# Side-chain changes in a minibinder against a Clostridium ArpU family regulator

The target was a phage transcriptional regulator of the ArpU family from Clostridium, and the sequence used may be a single domain of it.

Target sequence: MGISREEYKILKSKAERELKNYPYYLISLETPGLGSATRWDLVYEKSNCPSSKVESEAIDNDYRRRVIHAIEYVIDRLDNSSKKIIETSYFREDITREEVQEELKIDRNRYYRLKKNSLEKFILALAYI

Starting binder, 69 residues long: MSEEERNDLDIFLFYAEPYARRMQERGGPTPEELAALALAIRLAAEIGGEEAAEEVRRLRRILAYYASQ

Modelled complex:
């Protein structure tokens, strides 16, 4: 009665996608109204259907808030090393794994163990969403 | 159990409990919900101890019921 390898991969992929999107979700909610033209997955809209667009944006914003809440719940309960590993792996790309290991004074095996343990918490938090 | 283990258990149970409740209320889970509950139960069981054991047994019964439908 366990989770299959295939099911685990699906849940893991979802969690990693949402973690990578987390900074963009924060920016999107902080600058409402225009929609971000800098996001490559957005298309300029010429539509004059305001009620449908308003409803769609409300649904998207509700989803984004739920994702943010789930991610922040887990982050607030991680130790400092795990927080650093998640932040540098998914939220920012300004530092290499080797540099993180040096800063935290951990070897490669501990780095990946902390990352895996942390990711499993995000997998649970984001599976239902 | 250590403070870290308590925090991990709290996280696993925090997310497992709503999944189990929603399954009962909706009359059946999605495959994704079943997989998430199974993962939560496994992770909680790996922590061990009597504090986890009763909750793990309860959640396993819920999982087995919905997995058999």

The site was mostly helical and brought together three parts of the target: the N-terminus through Leu11, a stretch around Tyr73 and Arg77, and the C-terminal helix from Asn117 to Tyr128. The binder met it mainly with the first two of its three helices.

All structures and outcomes here are computed predictions, unverified by experiment. Each variant was made from the best binder so far, called the parent, and compared with it.

## Phe12→Tyr

With Phe12→Tyr, predicted binding got better. In helix 1, either ring lay against the target's Lys121 and Leu124. The hydroxyl may suit the polar surroundings of the lysine, although no new contact accounted for the gain. This variant became the parent.

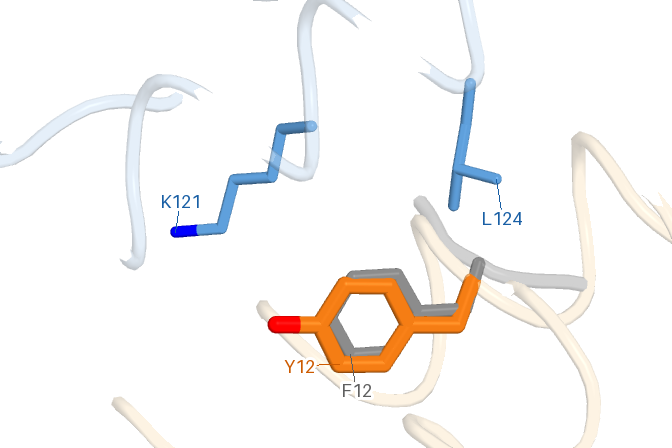
Phe12→Tyr, with the old side chain in gray, the new one in orange, and target Lys121 and Leu124 in blue. Here and below, any dashes link polar atoms that lie close in one sampled model; only those that persist from model to model count as bonds in the text.

## Arg42→Met

The computed verdict on Arg42→Met was unfavorable. From helix 2, the arginine had grazed target Ile3, Tyr8 and Glu120, whereas methionine made no lasting contact. Binder Leu39 picked up target Ile3, but perhaps that could not offset a lost attraction to Glu120. Arg42 stayed.

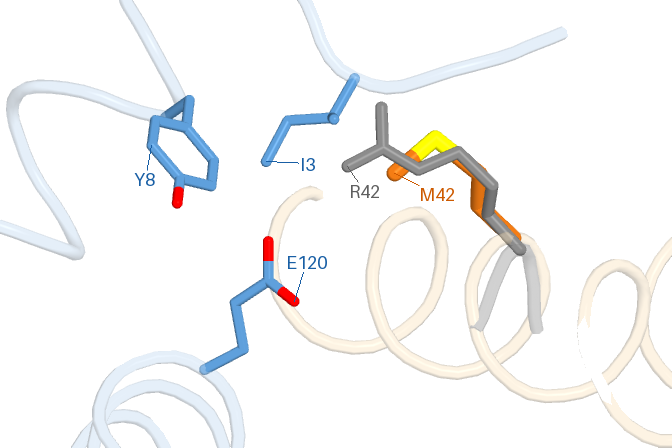
Arg42→Met beside target Ile3, Tyr8 and Glu120.

## Glu4→Tyr

Next came Glu4→Tyr, which hurt predicted binding badly. The helix 1 glutamate had sat near the like charge of target Asp79, and tyrosine rested against that residue instead, which would ordinarily seem a relief. Elsewhere, binder Glu32 gained target Tyr128, while binder Ala38 and Leu39 lost target Ile3 and Ile123, respectively. These shifts hint at an altered fit without clearly explaining so large a loss. The change was dropped.

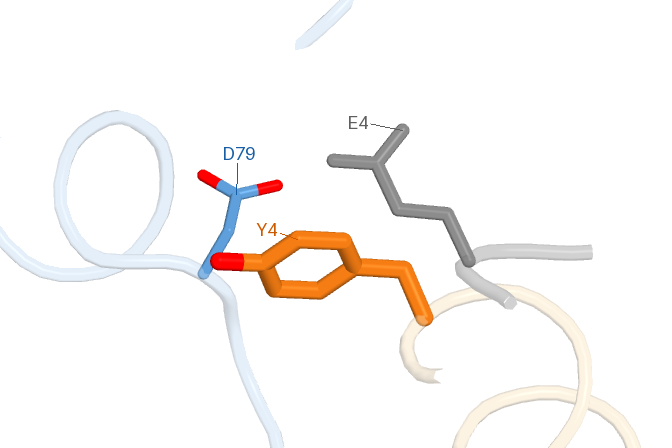
Glu4→Tyr beside target Asp79.

## Asp8→Arg

With Asp8→Arg applied, modelled binding was greatly reduced. The helix 1 aspartate had formed a salt bridge with target Lys121, and the variant could not be placed reliably on the target. Arginine probably turned that attraction into repulsion. Asp8 was kept.

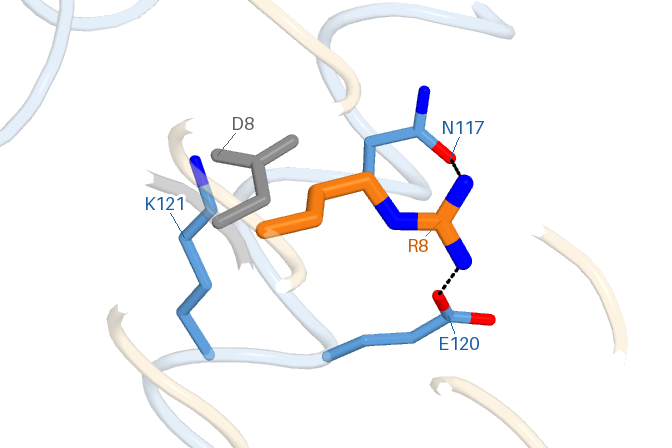
Asp8→Arg with target Asn117, Glu120 and Lys121.

## Asn7→Asp

When it came to Asn7→Asp, predicted binding got worse. The asparagine, in helix 1, had hydrogen-bonded to the backbone of target Arg77, while aspartate found no consistent partner. An amide can donate a hydrogen bond and a carboxylate cannot, which likely mattered more than their similar shapes. The parent stood.

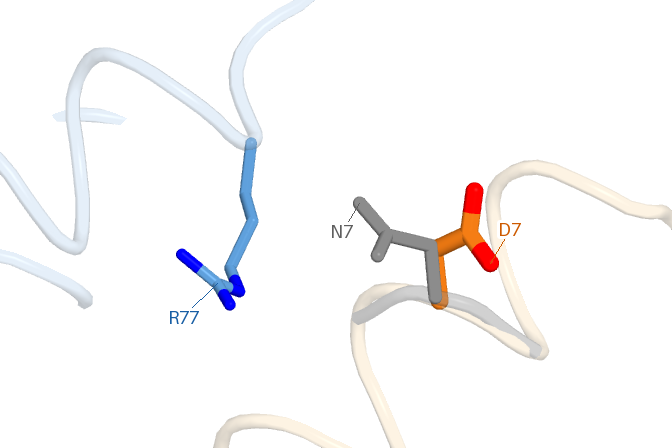
Asn7→Asp beside target Arg77.

## Tyr15→Trp and Ala36→Asn

The pair Tyr15→Trp and Ala36→Asn was predicted to be detrimental. In helix 1, tryptophan kept the tyrosine's contacts with target Tyr73 and Ala125 but traded Leu124 for Tyr128, where it also made a backbone hydrogen bond. In helix 2, alanine had skimmed target Leu11, Leu124 and Ala127, and the larger asparagine pressed against Leu11 and Ala127. Binder Ala38 lost target Ile3.

Either leaving Leu124 or setting an amide among nonpolar groups could have been costly, but the two effects could not be separated. Neither change was kept.

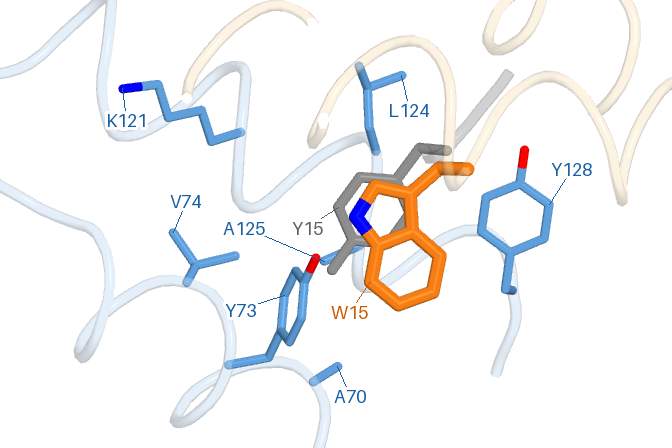
Tyr15→Trp among target residues including Tyr73, Leu124, Ala125 and Tyr128.

## Ala35→Ser

Ala35→Ser hurt computed binding. Both residues sat in helix 2 against target Ile3 and Glu7, although binder Ala38 lost its contact with Ile3 in the variant. A plain methyl may suit the isoleucine better than a hydroxyl that must shed water to fit. Alanine was retained.

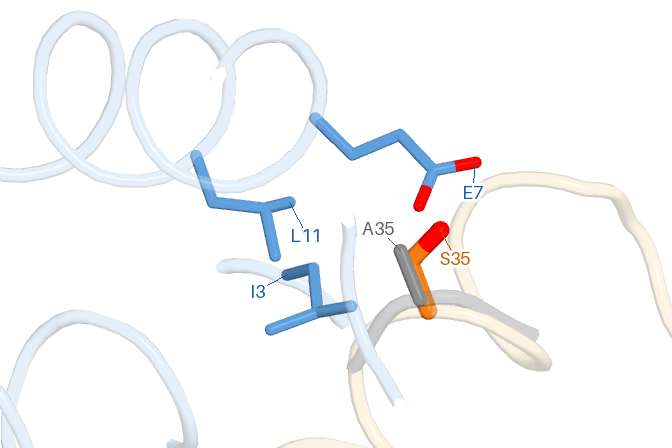
Ala35→Ser with target Ile3, Glu7 and Leu11.

## Glu3→Pro and Glu32→Ile

With Glu3→Pro and Glu32→Ile applied, predicted binding was enhanced. Binder position 3, early in helix 1, had no persistent target contact before or after. In helix 2, Glu32 had only brushed target Leu11, whereas isoleucine settled against both Ile10 and Leu11. Binder Ala38, Leu39 and Leu63 lost target Ile3, Ile123 and Met1, respectively.

The new hydrophobic packing is a plausible source of the gain, but neither change was tested alone. Both passed into the new parent.

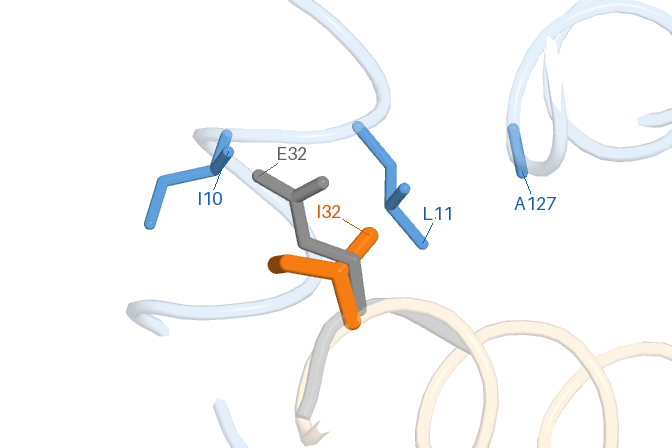
Glu32→Ile with target Ile10, Leu11 and Ala127.

## Asp8→Ala and Ile11→Val

As for Asp8→Ala with Ile11→Val, modelled binding got far worse. In the parent's helix 1, Asp8 had paired with target Lys121, and Ile11 had lain against target Arg77 and Lys121. The variant gave no convincing complex. Removing the salt bridge and shortening its neighbor probably loosened the hold on the lysine, though each change's share was unknown. Both were discarded.

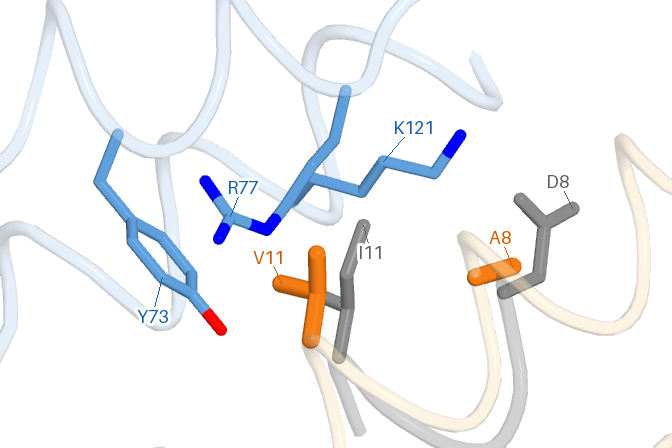
Asp8→Ala and Ile11→Val with target Tyr73, Arg77 and Lys121.

## Tyr12→Glu

The prediction for Tyr12→Glu was strongly unfavorable. Tyrosine had covered target Lys121 and Leu124, and with glutamate the binder's placement became uncertain. A possible charge pair with the lysine was apparently no substitute for the ring, and Tyr12 stayed.

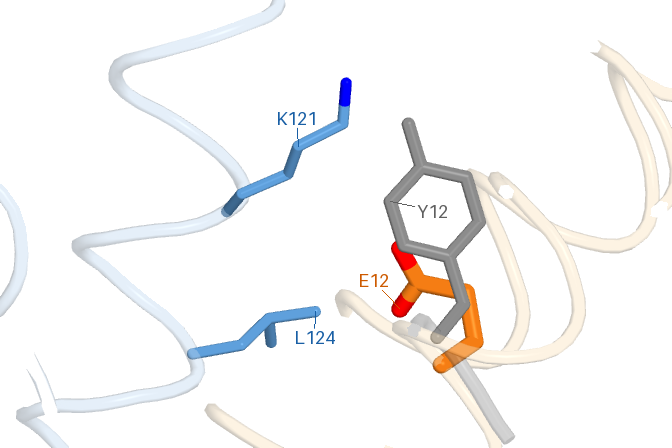
Tyr12→Glu, laid onto the parent's pose, beside target Lys121 and Leu124.

## Leu43→Thr

Leu43→Thr severely hurt predicted binding. Leucine had reached from helix 2 to target Glu120, and no well-defined interface emerged with threonine. Being shorter and β-branched, threonine may have both left a gap and weakened the helix. Leucine was kept.

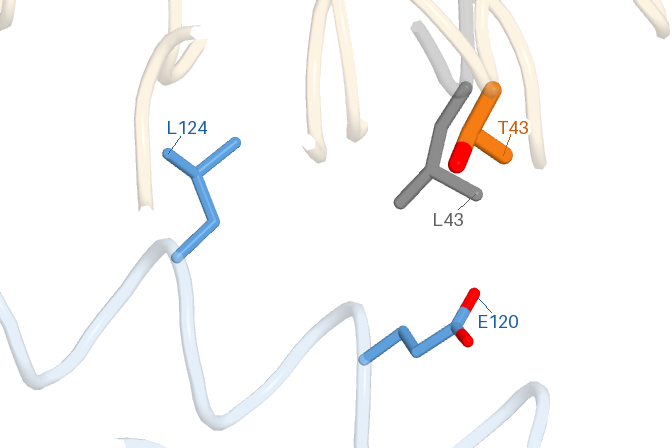
Leu43→Thr with target Glu120 and Leu124.

## Tyr12→Gln

With Tyr12→Gln in place, computed binding fell sharply. The ring that had rested on target Lys121 and Leu124 was gone, and again no reliable complex resulted. Since neutral glutamine failed as glutamate had, lost aromatic packing seemed a likelier cause than charge. The parent was unchanged.

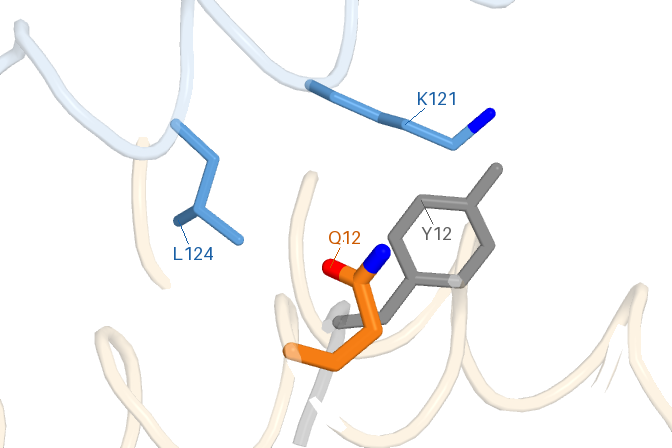
Tyr12→Gln beside target Lys121 and Leu124.

## Ala35→Gly

In the case of Ala35→Gly, predicted binding got worse. Glycine scarcely reached target Ile3 and Glu7, where alanine had packed, although binder Ile32 gained target Glu7 and binder Leu63 regained target Met1. Together with the serine result, this suggested a need for a small, nonpolar, helix-favoring residue. Ala35 remained.

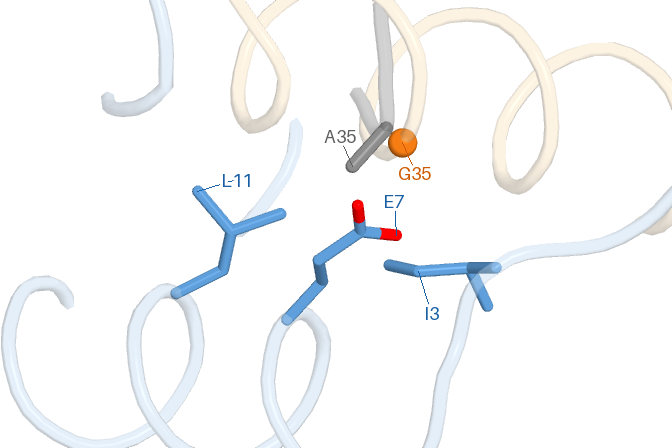
Ala35→Gly with target Ile3, Glu7 and Leu11.

## Ala36→Lys

Ala36→Lys was predicted to be highly detrimental. Alanine had lightly touched target Leu11, Leu124 and Ala127, and the lysine variant found no dependable position on the target. That nonpolar space probably could not accommodate a long, charged side chain. The change was dropped.

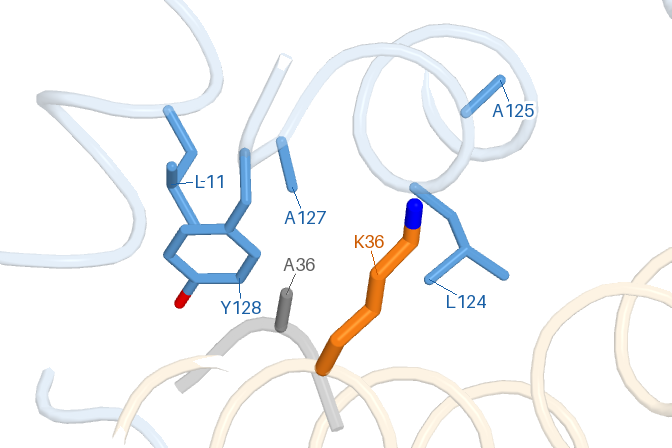
Ala36→Lys among target Leu11, Leu124, Ala125, Ala127 and Tyr128.

## Ala40→Gly

Ala40→Gly did great harm to modelled binding. The methyl, projecting from helix 2, had met target Leu124, and without it the complex was poorly defined. Glycine likely cost both packing and helix stability. Ala40 was retained.

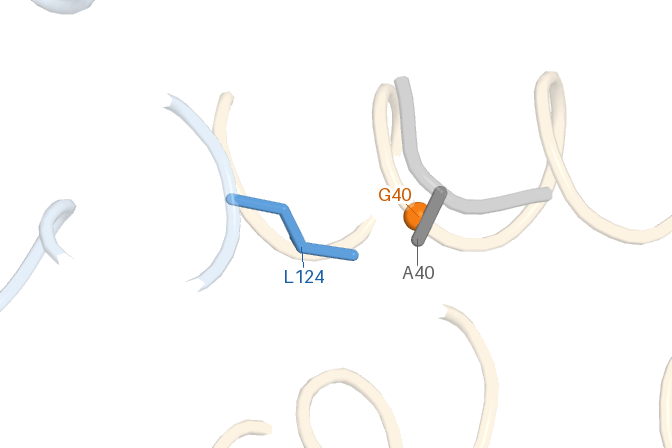
Ala40→Gly beside target Leu124.

## Pro18→Gly

With Pro18→Gly applied, predicted binding was greatly enhanced. Proline had made no stable target contact, and glycine only grazed target Tyr128. Its neighbors did more: binder Tyr15 now reached target Tyr128, binder Tyr19 met target Ala127, and binder Arg22 hydrogen-bonded to the backbone of Tyr128. Removing a proline from within helix 1 may have let it settle against the target's C-terminal end. The change was kept.

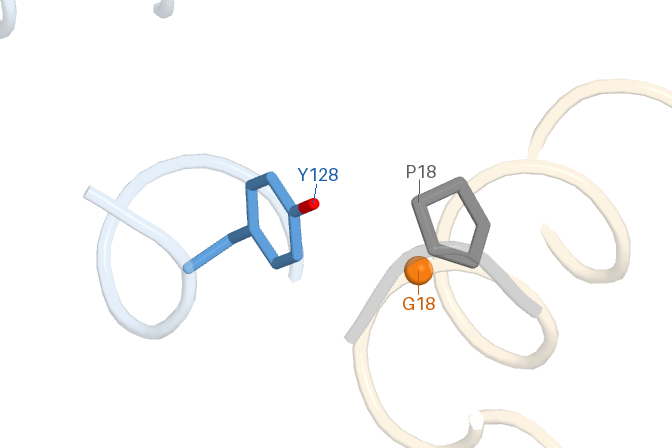
Pro18→Gly beside target Tyr128.

## The best design and what the target favors

The best design carried Glu3→Pro, Phe12→Tyr, Pro18→Gly and Glu32→Ile. It was predicted to bind far better than the start, with a confidently modelled interface.

Final sequence: MSPEERNDLDIYLFYAEGYARRMQERGGPTPIELAALALAIRLAAEIGGEEAAEEVRRLRRILAYYASQ

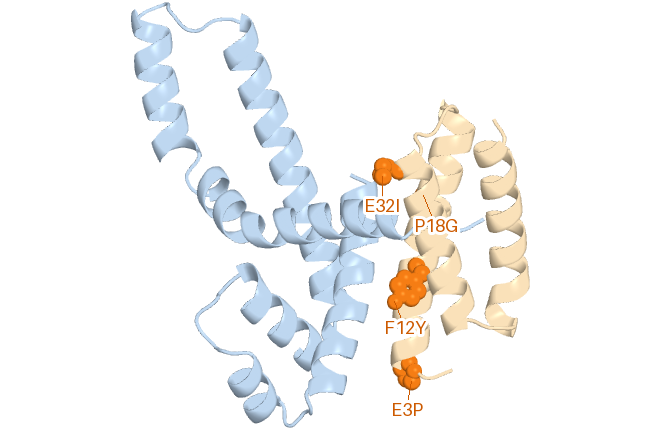
The final complex, with the target pale blue, the binder pale orange, and side chains that differ from the start as orange spheres.

On the binder's helix 1, the predictions favored aspartate at position 8 opposite target Lys121, a hydrogen-bond donor at 7 for the backbone of target Arg77, and an aromatic ring at 12, preferably tyrosine, over target Leu124. Binder Ile11 and Tyr15 extended this face, though each was changed only as part of a pair. Glycine was preferred to proline at 18, with binder Tyr15, Tyr19 and Arg22 gathering around target Tyr128.

On helix 2, they favored alanine at 35, 36 and 40, arginine at 42 and leucine at 43. Isoleucine at 32, against target Ile10, was favored in company with binder Pro3. The predictions argued against a positive charge at 8 or 36, a nonaromatic polar residue at 12, tyrosine at 4, and trimming the side chains at 35, 40 or 43, where even a single methyl group appeared to matter.